An antibody Fv against a bacterial four-helix bundle protein

The surface covered on this target, a bacterial four-helix bundle protein, ran along its C-terminal helix, across neighbouring helices and onto the strands and loops beside them. It mixed aliphatic and aromatic side chains with amides and charged groups.

Target sequence: MTNDPQKRDWNLEGYYEIGETISVVSELDGRKVTNFKDLWVWKTGMELVKPIYTVTRKLPKEELYGLSSQLRRAVVSVPSNIAEGWGRNKKGYLLLGLSYSRGSLHEIETQLLACVELEFLTQEDIQPLLDKIAGISTGLLRFMNNLEANR

Starting Fv: VH: EVQLVESGAEVKKPGASVKVSCKASGYTFTNHYMHWVRQAPGQRLEWMGWISPNNGKTKYSQKFQDRVTITRDTSASTAYMELSSLRSEDTAIYYCARTPSLEEWFLISGSGFILHYWGQGTLVTVSS VL: QSALTQPASVSGSPGQSITISCTGTSSDFGLDLFISWFQQHPGKAPKLMLYDDSKRPSGVSSRFSGSKSGNTASLTISGLQAEDEADYYCSSDDDDLIIVFGGGTKLTVL

Binder residues are marked HC (heavy chain) or LC (light chain), and unmarked residues belong to the target. Numbering is sequential along each chain and follows no antibody scheme. All structures and effects on binding were computed rather than measured, each verdict reflecting how a modelled interface was rated.

The first mutant was HC F106Y, in CDR-H3. The starting Fv, our initial baseline, had no reliable placement on the target, so the phenylalanine had no contacts to read. Predicted affinity roughly matched the baseline, which stayed in place. The complex was still undefined, leaving little to learn about the added hydroxyl.

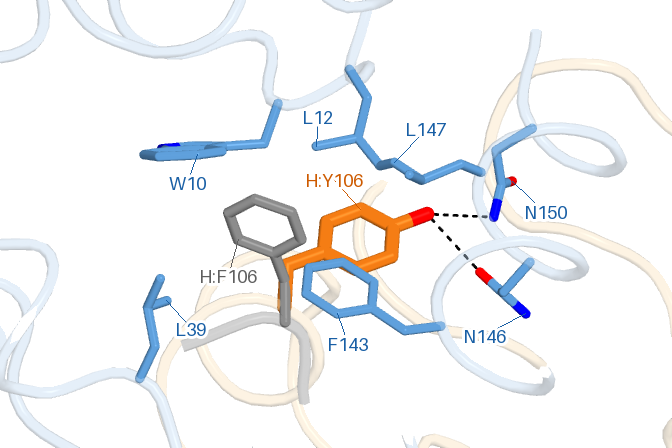
HC F106Y near target W10, F143 and L147, with the old side chain gray, the new one orange and target residues blue. The close-ups each come from a single predicted structure, whose polar contacts are dashed; the description keeps to bonds found in a majority of the models.

LC D95E lengthened an acidic side chain in CDR-L3, again with no trustworthy contacts beforehand. It was predicted to make a far tighter binder and became the baseline. The Fv now took a defined position, with LC E95 against L141 and its backbone hydrogen-bonded to N145. The extra methylene may have suited the leucine, but these contacts hardly explain so large a change.

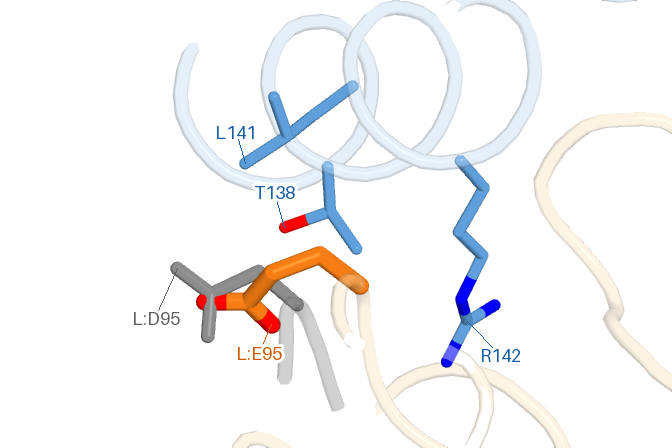
LC D95E beside target T138, L141 and R142.

HC G110W + LC F34Y replaced a glycine whose backbone bonded to R142 and a phenylalanine resting on W40. The pair lowered predicted affinity and was dropped. The tryptophan reached W40, T44, I136 and G139, but the tyrosine held no steady contact and HC L102 left N150. The new bulk may have displaced existing packing, though either replacement could have been responsible.

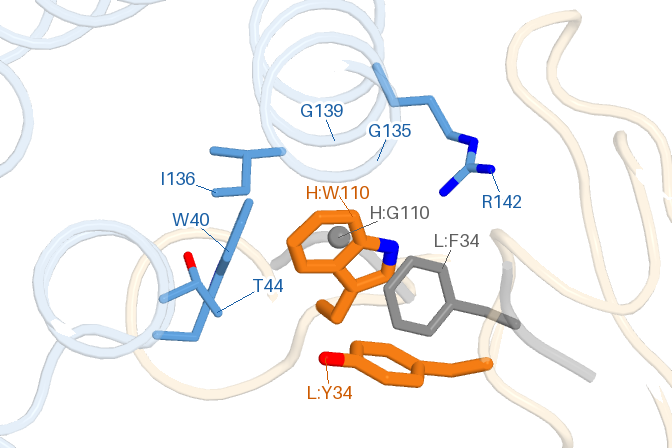
HC G110W + LC F34Y among target W40, T44, I136, G139 and R142.

In HC S111R + LC L33F, the serine had made a backbone hydrogen bond to R142 and the leucine had leaned on T138. This mutant was expected to lose affinity and was not kept. The arginine lay against W40, while the phenylalanine only grazed R142. Giving up both original contacts probably outweighed the new one.

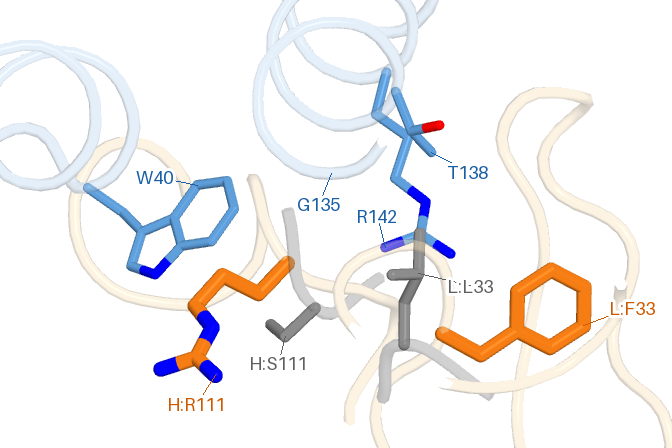
HC S111R + LC L33F with target W40, T138 and R142.

HC S52D + HC G110D put acids in place of the CDR-H2 serine bonded to N150 and the glycine bonded to R142. In the model, this left the Fv far worse at binding, and the baseline stood. No dependable complex emerged, so contacts offer no explanation. Burying carboxylates or losing glycine's flexibility could each have been costly.

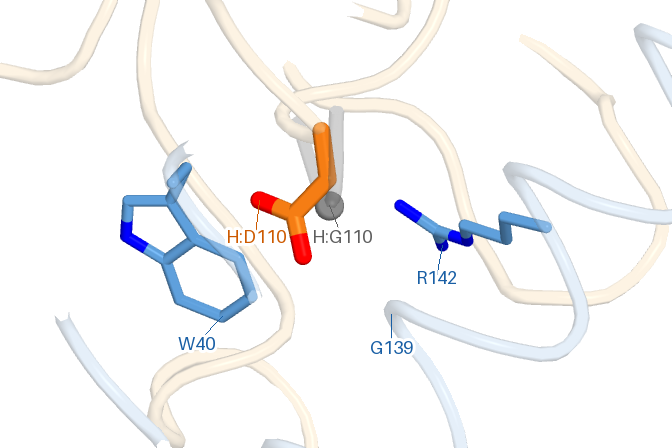
HC G110D near target W40, G139 and R142.

HC R98H + LC Y51M changed two residues facing one target loop: the arginine formed a salt bridge with E27, and the framework tyrosine touched L28 and hydrogen-bonded to D29. Computed affinity decreased, and the pair was set aside. The histidine had no lasting contact and the methionine merely brushed L28. The Fv shifted, gaining contacts at V24, N146 and A149 while HC P100 and HC W105 lost packing. Weaker anchoring to the acidic loop was a plausible cause.

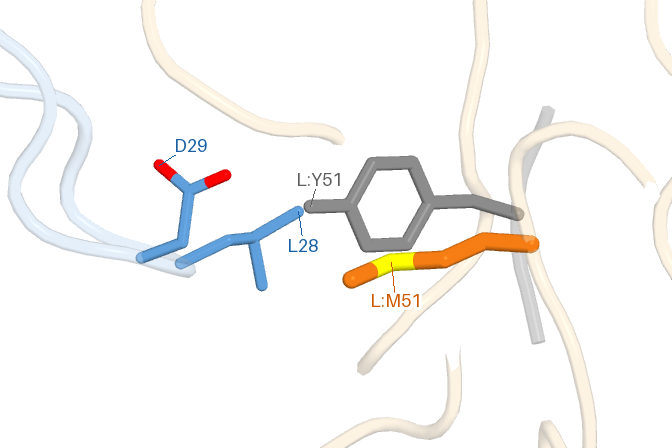
LC Y51M beside target L28 and D29.

HC S52R + HC L102I altered two partners of N150, one hydrogen-bonding to it and the other packing against it. The prediction was a far looser binder, so the baseline held. The Fv could no longer be placed with confidence. Arginine may have been too long for the serine's site, but its effect was not separated from the isoleucine's.

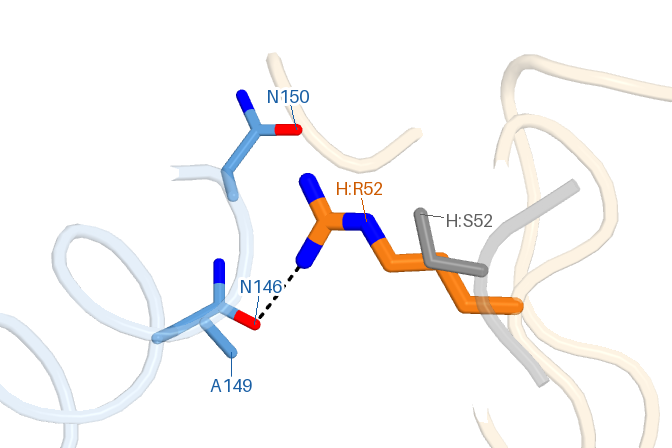
HC S52R with target N146, A149 and N150.

LC L97P replaced a CDR-L3 leucine that sat against N145. It sharply lowered predicted affinity and was discarded. Proline scarcely reached R142, LC E95 lost both L141 and N145, and HC N55 lost its bond to the R151 backbone, although HC E104 gained one to the L28 backbone. Proline probably removed useful packing and distorted the loop as well.

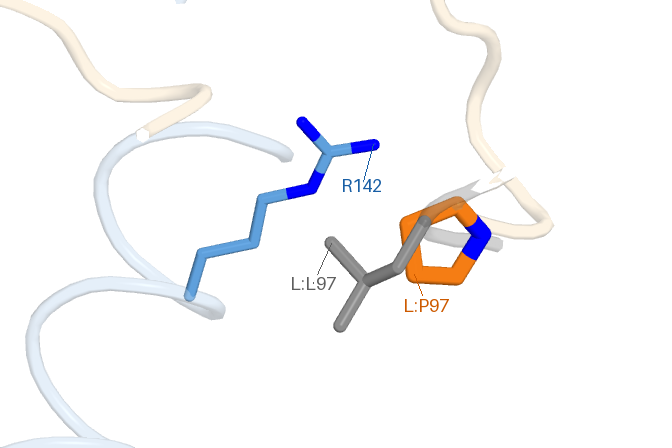
LC L97P near target R142, with the old binder laid onto the new pose.

HC W105E + HC F106M exchanged two CDR-H3 aromatics, the tryptophan lying across R142, F143 and N146 and the phenylalanine against W10 and F143. The mutant was predicted to gain affinity and became the baseline. The glutamate only skimmed N146, the methionine fitted against F143 and L147, and new packing joined HC W50 to A149 and LC E95 to R142. Slimmer, flexible side chains may have let neighbouring loops settle onto the helix, though neither replacement was tested alone.

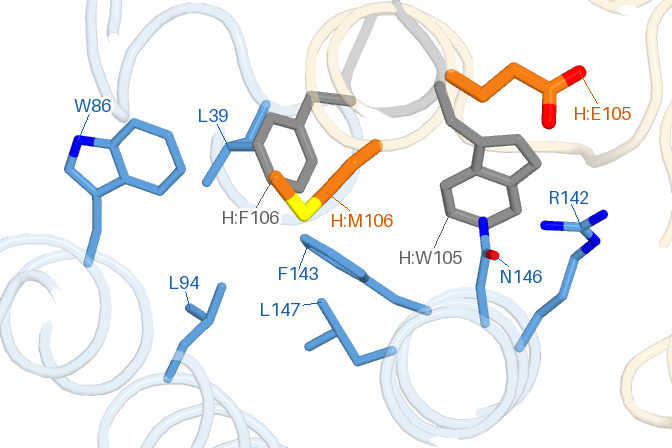
HC W105E + HC F106M among target R142, F143, N146 and L147.

In HC N54L + LC L97N, the asparagine had been in marginal contact with N150, while the leucine now spanned R142, N145 and N146. The modelled Fv appeared far worse at binding, and the baseline remained. HC L54 met E13, and both LC N97 and the LC D94 backbone bonded to R142, but CDR-H2 and the adjoining HC W50 lost contacts with A149 and R151. The new bonds apparently could not make up for a poorer hold along the helix.

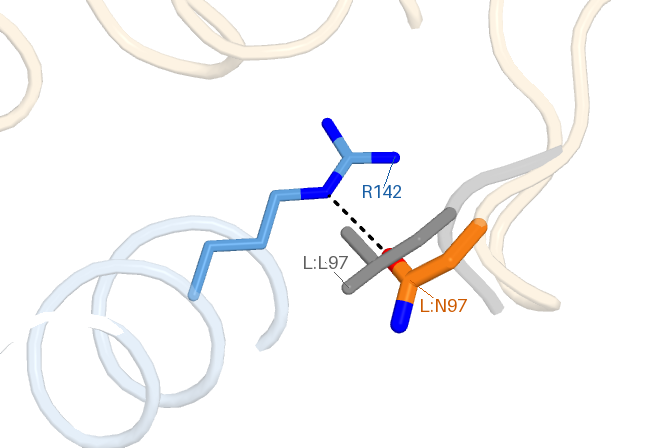
LC L97N beside target R142, with the old binder superposed on the new pose.

HC S52K + LC S58L replaced two hydrogen-bonding serines, the first paired with N150 and the second with the L28 backbone. Predicted affinity fell steeply, and neither was retained. The lysine lay on A149 and N150 without the hydrogen bond; the leucine touched D29 and kept only the main-chain bond to L28. HC W50 and HC K57 left A149, and LC E95 left L141. Trading short polar contacts for bulk likely disturbed the fit.

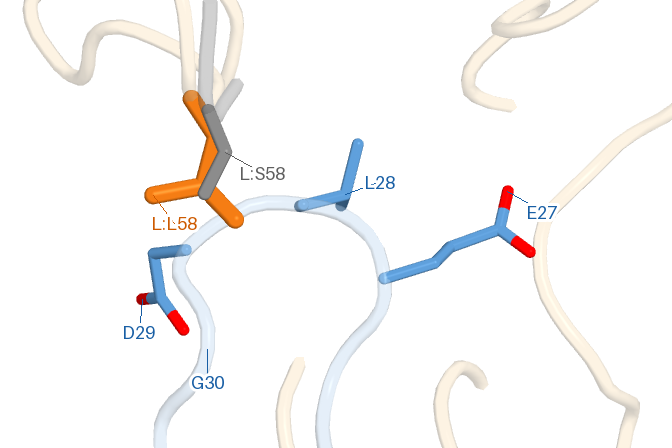
LC S58L along target E27, L28, D29 and G30.

LC Y51M + LC L97P removed the tyrosine on L28 and the leucine on R142, N145 and N146. Against the baseline, which was kept, this greatly lowered computed affinity. There was no credible binding geometry to inspect, although the proline's earlier result suggested it could account for much of the loss.

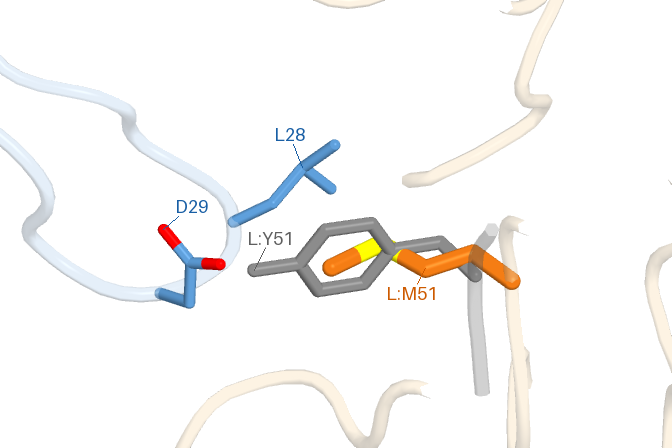
LC Y51M next to target L28 and D29.

LC D94T + LC E95A neutralised two CDR-L3 acids. The aspartate had just brushed R142; the glutamate had packed against L141 and R142, with its backbone bonded to N145. This mutant was expected to gain affinity and became the baseline. Threonine and alanine kept the same contacts, which therefore do not explain the gain. Evidently LC position 95 did not need glutamate's length or charge, and shedding unpaired carboxylates may have eased desolvation.

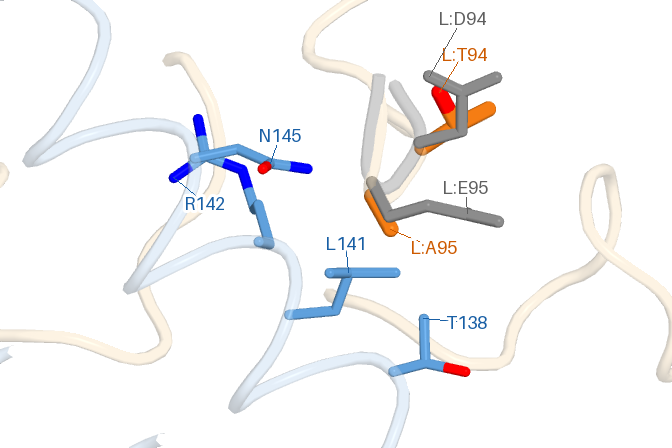
LC D94T + LC E95A with target L141, R142 and N145.

HC R98I + LC L97I replaced the arginine bridged to E27 and the leucine covering R142, N145 and N146. In the model the Fv bound far worse, and the pair was rejected. HC I98 made no consistent contact, HC P100 and HC H116 also let go of E27, and LC I97 retained only N145. The lost charge pair and the altered branching could both have contributed.

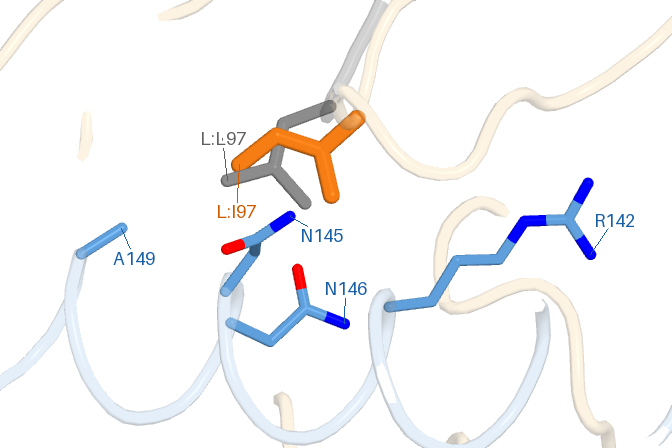
LC L97I beside target R142, N145, N146 and A149.

In HC Y33L + HC I114M, the CDR-H1 tyrosine had hydrogen-bonded to N146 and N150, and the isoleucine had rested on L28. Predicted affinity decreased greatly, leaving the baseline unchanged. Methionine preserved the L28 contact, but leucine hardly reached either asparagine. HC S52 switched from N150 to the A149 backbone, HC L102 gained packing, and HC K57 and HC P100 lost some. The missing tyrosine hydrogen bonds seemed the likelier cause, though this was not isolated.

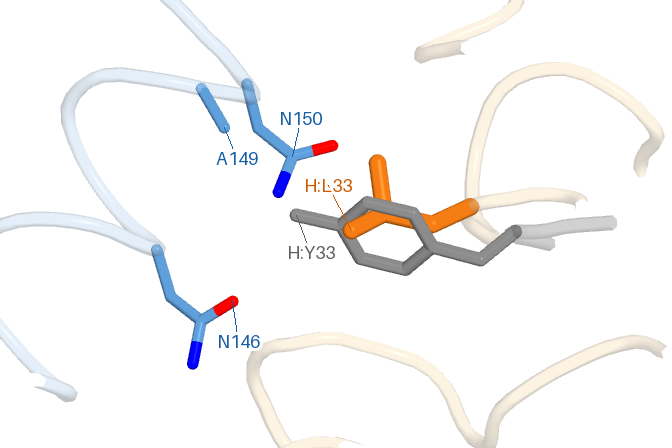
HC Y33L facing target N146, A149 and N150.

HC L107Y enlarged a CDR-H3 residue lying against V24 and W86. It was predicted to make the binder neither appreciably tighter nor looser, and was not adopted. Tyrosine kept those partners and added V33, T34, D38, L39 and a main-chain hydrogen bond with W40. Why the wider footprint brought no clear benefit was not apparent.

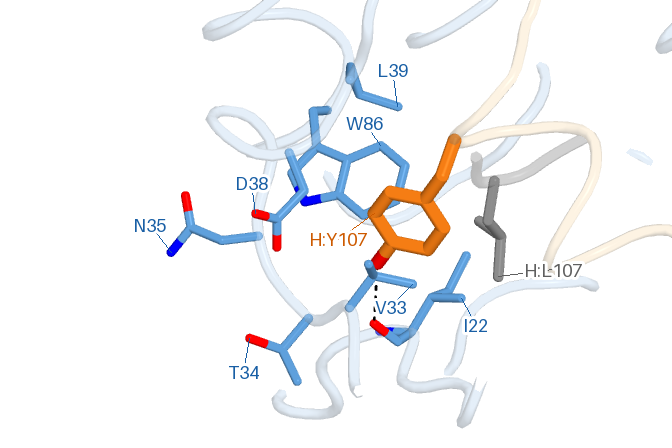
HC L107Y among target V33, T34, D38, L39 and W86.

HC S52N + HC L107Y combined that replacement of the leucine on V24 and W86 with a change to the serine bonded to N150. The pair raised predicted affinity and became the baseline. Asparagine held N150 and also bonded to the A149 backbone, while tyrosine now sat among I22, V24, V33, W86, F143 and L147. CDR-H3 rearranged, gaining contacts with N146, exchanging partners at V24 and losing contacts with N150 and E27. Since tyrosine alone had been neutral, the asparagine probably tipped the balance, through its extra bond or by helping the ring seat differently.

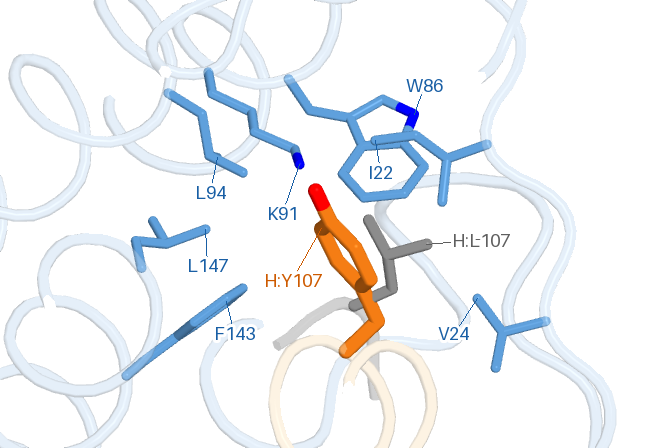
HC L107Y surrounded by target I22, V24, W86, F143 and L147.

That mutant was the best overall, with a confidently modelled interface and far better predicted binding than the start. It carried HC S52N + HC W105E + HC F106M + HC L107Y + LC D94T + LC D95A, the alanine having arrived by way of glutamate.

Final Fv: VH: EVQLVESGAEVKKPGASVKVSCKASGYTFTNHYMHWVRQAPGQRLEWMGWINPNNGKTKYSQKFQDRVTITRDTSASTAYMELSSLRSEDTAIYYCARTPSLEEEMYISGSGFILHYWGQGTLVTVSS VL: QSALTQPASVSGSPGQSITISCTGTSSDFGLDLFISWFQQHPGKAPKLMLYDDSKRPSGVSSRFSGSKSGNTASLTISGLQAEDEADYYCSSDTADLIIVFGGGTKLTVL

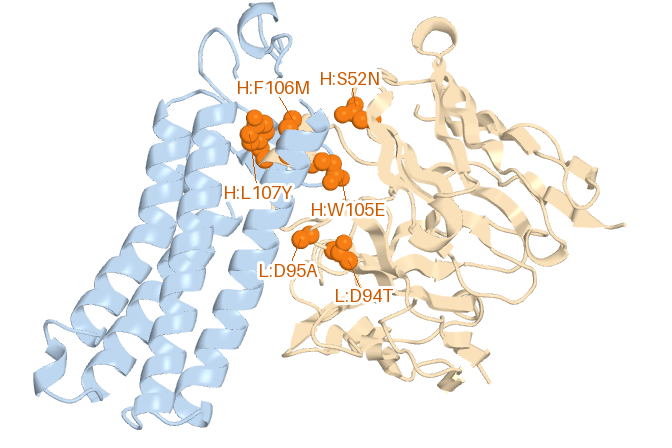
The whole final complex, with the target pale blue, the binder pale orange and side chains that differ from the start as orange spheres.

Taken together, the predictions favored neutral hydrogen-bonding side chains at the end of the target's C-terminal helix: HC Y33 for N146 and N150, and a compact HC N52 for A149 and N150. Further back along that helix they favored leucine at LC 97, the best-supported individual preference, with uncharged LC T94 and LC A95 nearby. In the final model, R142 formed salt bridges with HC E105 and LC D93.

The hydrophobic patch around V24, W86, F143 and L147 was covered by HC M106, HC Y107 and HC I108, while LC F34 lay on W40. The loop from E27 to D29 was best served by a positive charge at HC R98 and by the ring and hydroxyl of LC Y51.

The predictions disfavored proline at LC 97 and, on the evidence of paired replacements only, asparagine or isoleucine there, charged residues at HC 52, tryptophan or aspartate at HC 110, and loss of HC Y33, HC R98 or LC Y51. Extra bulk and a wider footprint were not enough in themselves; the favored designs held the helix and the acidic loop together.